Student: The target is a PD-(D/E)XK nuclease family protein from Liberibacter, and the binder is a nanobody. What site does it cover?

Target: MFYKKHILVSGRIDQISISQKNIFIFEYKTHHHVPEEIECIPSSHIAQLSIYEKILKDSYPDKSLTCLLIYVSQPKIFIIPQDKLNKAFAEIETTIS

Starting nanobody: DVQLVESGGGLVHPGGSLRLSCAASGRTSSILLMGWFRQAPGKDREFVAAIIWSGGSTYYADSVQGRFTISRDNDKNSVYLQMNSLKPEDTAVYYCAALIVILGDDLVIVSTYWGRGTQVTVSS

Co-folded model of the target and the binder:
Amino acid sequence: MFYKKHILVSGRIDQISISQKNIFIFEYKTHHHVPEEIECIPSSHIAQLSIYEKILKDSYPDKSLTCLLIYVSQPKIFIIPQDKLNKAFAEIETTIS
Amino acid sequence: DVQLVESGGGLVHPGGSLRLSCAASGRTSSILLMGWFRQAPGKDREFVAAIIWSGGSTYYADSVQGRFTISRDNDKNSVYLQMNSLKPEDTAVYYCAALIVILGDDLVIVSTYWGRGTQVTVSS
């Protein structure tokens, strides 16, 4: 339950780690085909992380945020680049507004 | 480095039970998750179960849900797989895996470690 008056978002972050300089957001996936490379990651998975990142960035503007997406069934981990998170969030804002 | 040693495999009749153990040694302080995977002859390795070290959340493949239980012992750096109601299709080499994530101020290091495997055979 967050953000702008006309945008109400509710979510639960799977795991978070906070240090002096960094925030790490962890999202675990079990049911999906495991992408071979970052370009194959479903847009909905990146969109979910972009929302979490935006919420935390507003609360902790002085910390660096890193989003980790873990597919437990290999296992395989992706660190989602900031440009992909920014693009995904902008698309959400356009759809909602 | 992390070393993983599986034990507890064997031959069992259908409907039987086995308990697998996996002991982790070495640089175990940064374990993000541990899990069990299996590979039958001529097939790809498949996910069985995983446990997230922080908070202890568990995940299971659909084919084992309700029959298998993953658990951990943090003091012994060990993970266990209780396998009940075993079926012939559970026959495989079972591998323990650990995903290690080291979080630094400017660095994230990710490594996956695998055990040598333990054979489980479910046969009449």

Tutor: A largely hydrophobic stretch of strands and adjoining loops. CDR1 and CDR2 sit around target Y28, CDR3 covers target F24 and I77, and framework F37 and F47 meet the target's V72–P75 loop. Numbering is sequential along each chain. All structures and binding effects here come from prediction rather than laboratory measurement.

Student: With the start as our reference, the best design so far, what do the binder mutations D105→S/T112→I do?

Tutor: The design is predicted to bind more weakly. In CDR3, D105 touches target K21 and hydrogen-bonds to target N22, while T112 rests on target P75. The variant has no reliable placement, so the cause is unclear.

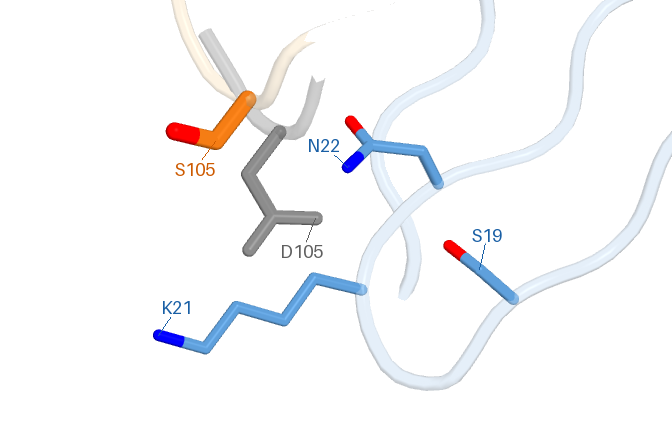
D105→S near target S19, K21 and N22, with the old side chain gray, the new one orange and target residues blue. The close-ups each come from a single predicted structure, whose polar contacts are dashed; the description keeps to bonds found in a majority of the models.

Student: And I52→M/T112→I?

Tutor: It is far less likely to bind, by the model. In the reference, CDR2's I52 lies against target Y28. Flexible methionine may fit that ring less well, but the pose is uncertain and binder T112 changes too.

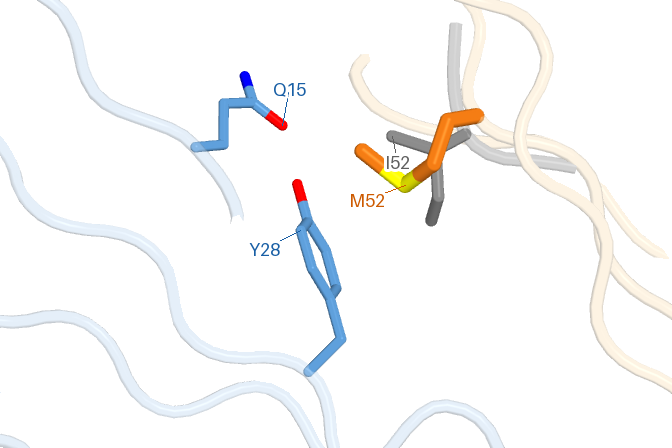
I52→M laid onto the reference pose, near target Q15 and Y28.

Student: What about L103→G/D106→E in CDR3?

Tutor: Predicted binding is much weaker, with no dependable pose. Glycine removes the side chain covering target F24 and F26, whereas binder D106 has no stable contact to lose. That suggests the leucine matters, without isolating it.

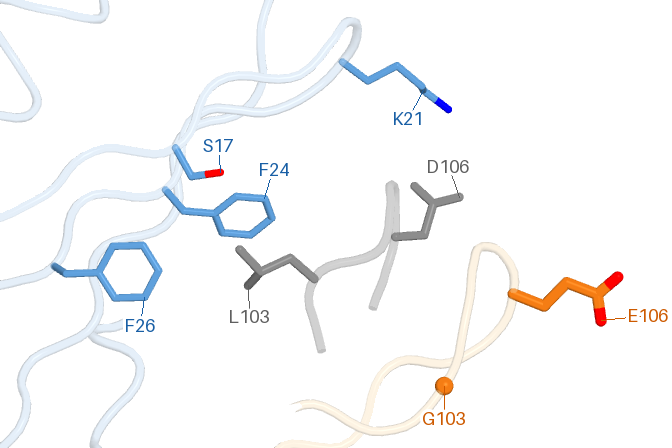
L103→G/D106→E laid onto the reference pose, near target S17, K21, F24 and F26.

Student: How does I52→L/T112→A fare?

Tutor: The model makes binding far less likely. Leucine shifts the branching beside target Y28, and alanine offers less surface to target P75. Either could hurt, but the new contacts cannot be trusted.

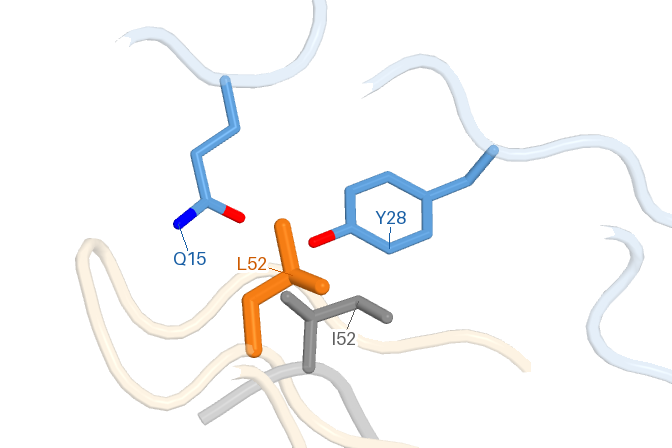
I52→L beside target Q15 and Y28.

Student: What does S57→R do?

Tutor: This design is predicted to bind more tightly and becomes the reference. The CDR2 serine makes no lasting contact, while arginine reaches target D14 and forms a salt bridge. That attraction apparently outweighs the nearby positive charge of target R12.

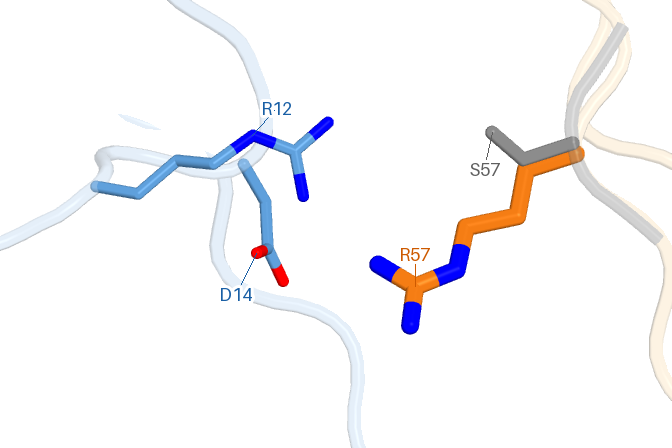
S57→R beside target R12 and D14.

Student: And R57→S/T112→D?

Tutor: It is predicted to bind more weakly. The bridge to target D14 disappears, and aspartate loses threonine's contact with target P75, whose nonpolar ring offers a charge little.

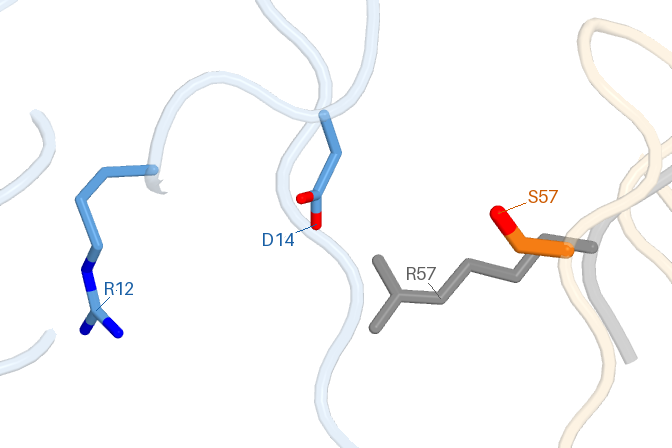
R57→S near target R12 and D14.

Student: What happens with R57→N/L103→F?

Tutor: Binding is less likely, by the model. Phenylalanine extends the contact from target F24 to F26 and L68, but asparagine gives up the salt bridge and only grazes target R12. Binder D105 also loses its hydrogen bond to target N22. The extra packing seems not to cover these losses.

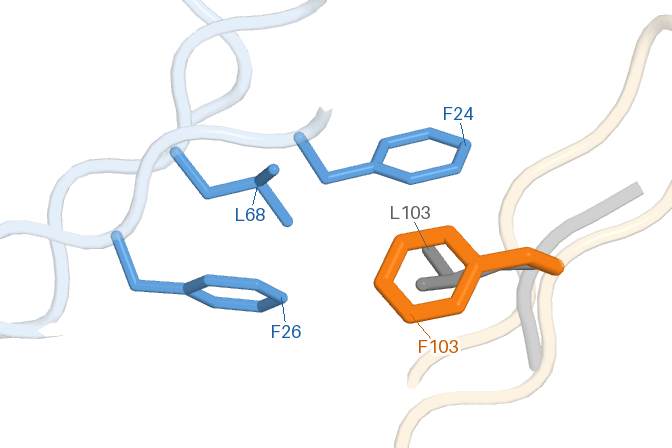
L103→F among target F24, F26 and L68.

Student: How about Y59→F/L99→I?

Tutor: Predicted binding is about the same, so the reference stays. Binder position 59 in CDR2 trades target T30 for Y28 while keeping V72, and position 99 in CDR3 adds target I77 to P75. These conservative swaps rearrange packing without evident benefit.

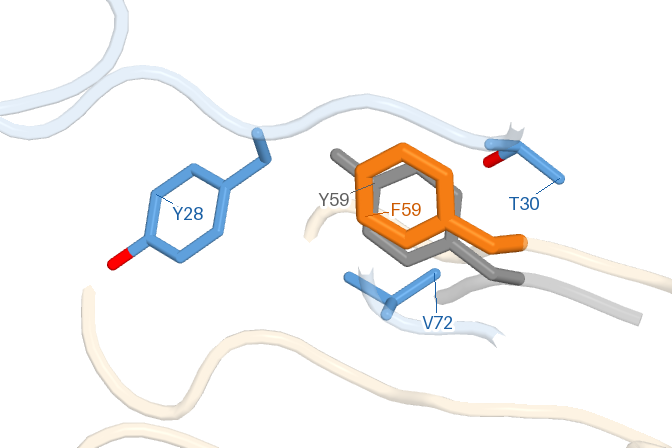
Y59→F near target Y28, T30 and V72.

Student: And L32→I/G104→H?

Tutor: This one is predicted to bind more weakly. CDR1's leucine touches target F26, Y28 and I70, but isoleucine retains only F26, perhaps because it branches nearer the backbone. In CDR3, glycine just brushes target F24, and histidine finds no steady partner.

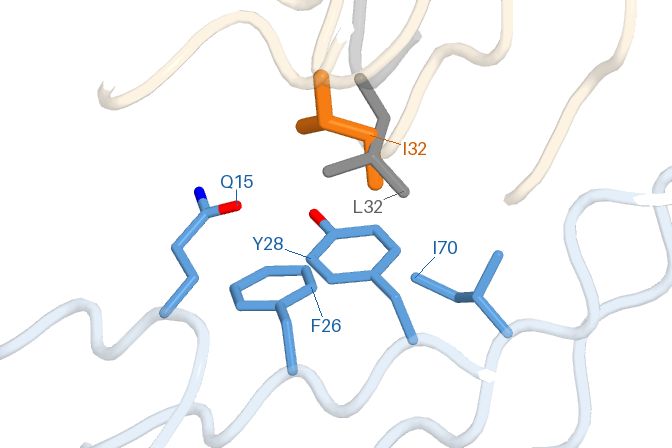
L32→I near target Q15, F26, Y28 and I70.

Student: What comes of G104→F/T112→W?

Tutor: By the model, it is much less likely to bind. Large rings replace small residues beside target F24 and P75. Crowding is plausible, though there is no reliable pose to show it.

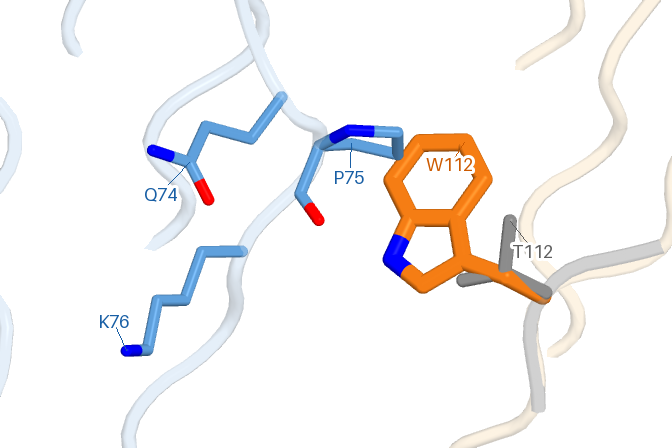
T112→W laid onto the reference pose, near target Q74, P75 and K76.

Student: What about S54→I/Y59→S in CDR2?

Tutor: Tighter binding is predicted, and both mutations join the reference. Isoleucine packs against target Q15, which serine only skims. Binder S59 keeps target T30 but leaves target V72, now met by binder L33 and I52. Binder R57 gains a hydrogen bond to target Y28's backbone, though binder L32 loses target Y28 and I70. The loop may settle better, but neither mutation can be credited alone.

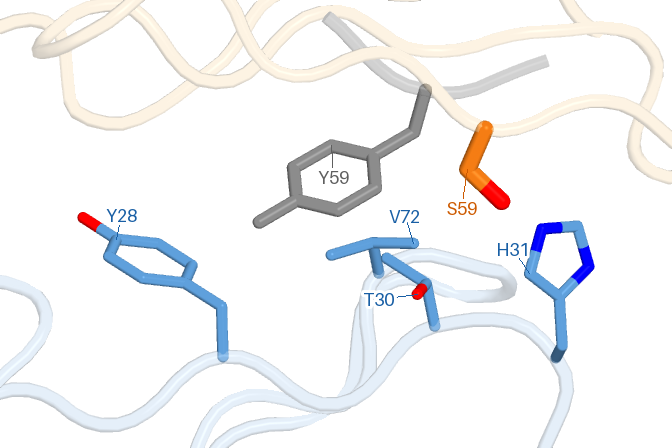
Y59→S near target Y28, T30, H31 and V72.

Student: And I52→P?

Tutor: It is predicted to bind far more weakly. Proline keeps target Y28 but loses V72, and binder I54 comes off target Q15. Proline restricts the backbone and lacks an amide hydrogen, so it may distort CDR2.

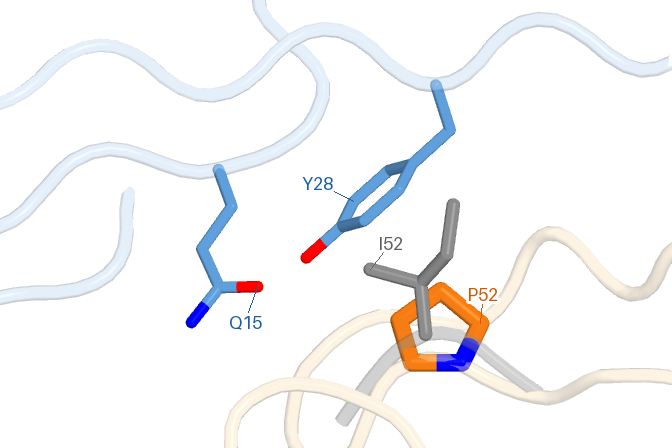
I52→P near target Q15 and Y28, with the old binder laid onto the new pose.

Student: How does L32→F/V110→P fare?

Tutor: The design is more likely to bind, by the model, and becomes the reference. Phenylalanine keeps target F26 and adds Q15, while proline preserves valine's contact with target I77. Binder D106 gains a backbone hydrogen bond to target N22. A broader ring and a stiffer CDR3 could each contribute.

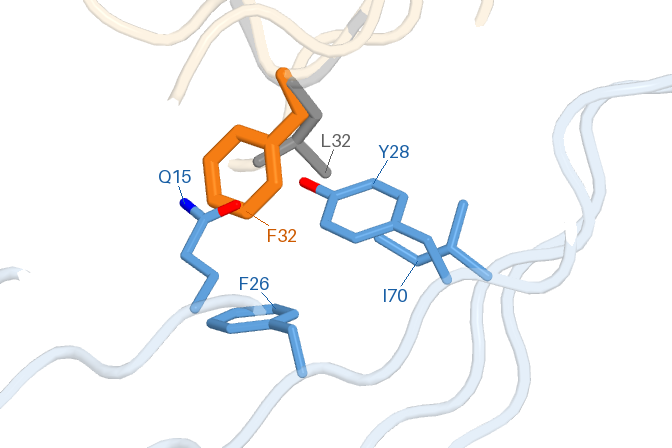
L32→F near target Q15, F26, Y28 and I70, with the old binder laid onto the new pose.

Student: What do S59→F/L103→T do?

Tutor: They make binding far less likely, by the model, and leave the pose uncertain. Phenylalanine lacks serine's hydroxyl for bonding to target T30's backbone, and threonine offers target F24 and F26 less hydrophobic surface. Both losses may matter.

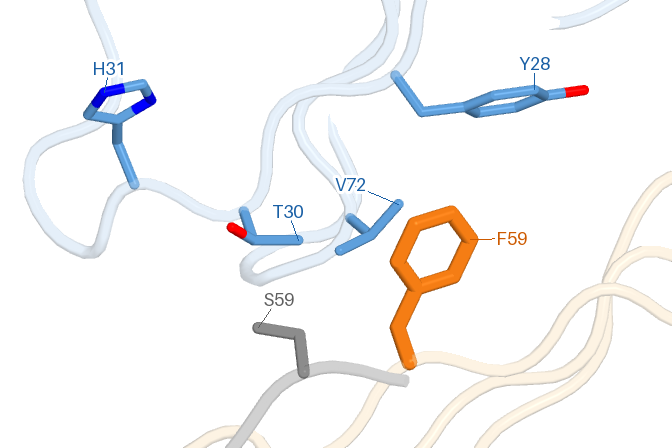
S59→F near target Y28, T30, H31 and V72.

Student: And F32→L/S59→Y?

Tutor: Weaker binding is predicted. Leucine trades target Q15 for Y28 and I70. Tyrosine adds target Y28 and V72 but loses the bond to target T30's backbone, and binder A50 and I52 leave target V72. A larger residue may gain contacts at its neighbors' expense.

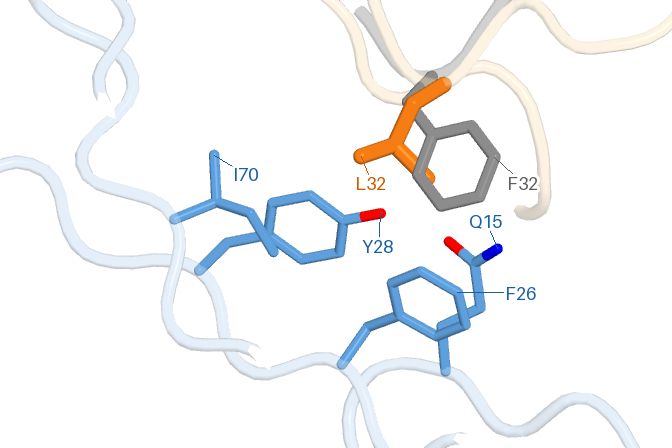
F32→L near target Q15, F26, Y28 and I70.

Student: What about F32→R/V108→T?

Tutor: That design is predicted to bind much more weakly. Arginine keeps target F26 but approaches target K4, which may repel it. In CDR3, the more polar threonine meets target I79 instead of F24 and L68, and binder D106 loses its hydrogen bonds to target N22 and S64.

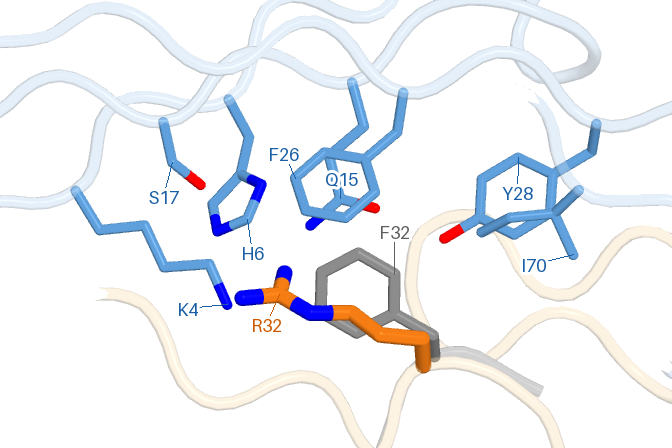
F32→R near target K4, H6, Q15, S17, F26, Y28 and I70.

Student: And L103→F alone?

Tutor: By the model, it is far less likely to bind. The ring keeps target F24 and F26 and adds S17, yet binder D106 loses its backbone bond to target N22 and its bond to target S64. The added bulk may displace this part of CDR3, consistent with the hydrogen bond lost in the earlier design containing L103→F.

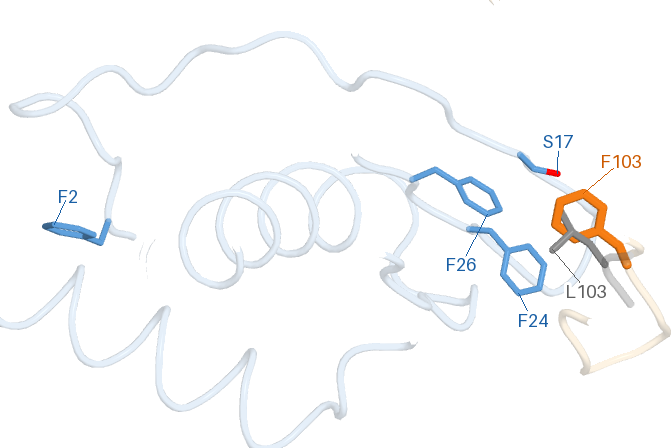
L103→F near target F2, S17, F24 and F26.

Student: Which design is best overall?

Tutor: The one carrying L32→F/S54→I/S57→R/Y59→S/V110→P. It is predicted to bind far more tightly than the start, with a confidently modelled interface.

Final nanobody: DVQLVESGGGLVHPGGSLRLSCAASGRTSSIFLMGWFRQAPGKDREFVAAIIWIGGRTSYADSVQGRFTISRDNDKNSVYLQMNSLKPEDTAVYYCAALIVILGDDLVIPSTYWGRGTQVTVSS

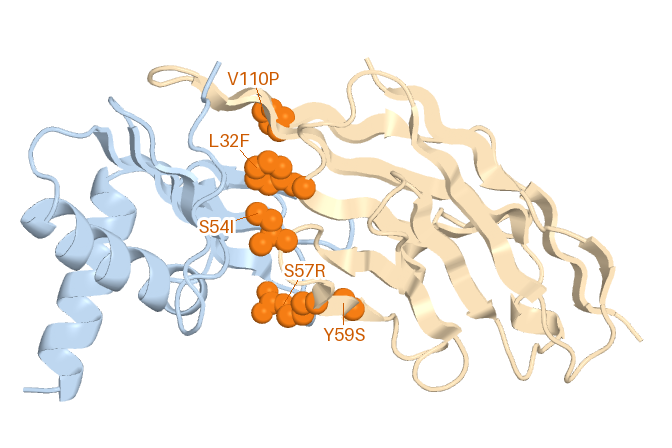
The final complex, with the target pale blue, the binder pale orange and side chains differing from the start as orange spheres.

Student: So what does this target want from a binder?

Tutor: The predictions favor a closely fitted hydrophobic center: binder F32 on target F26, I52 on target Y28 and V72, L103 and V108 around target F24, and P110 on target I77. Binder F37, F47 and T112 cover the target's V72–P75 loop, and binder I54 meets target Q15.

Around that, they favor polar anchors: positive binder R57 at target D14, small S59 at target T30's backbone, and D106 at target N22 and S64. Only R57's benefit is isolated, as the other gains come in pairs.

They disfavor proline at binder position 52 and phenylalanine at 103. Less certainly, since these come with other mutations, they disfavor shrinking binder L103, placing a positive charge at 32 or replacing T112. Extra packing appears most useful when the polar anchors survive it.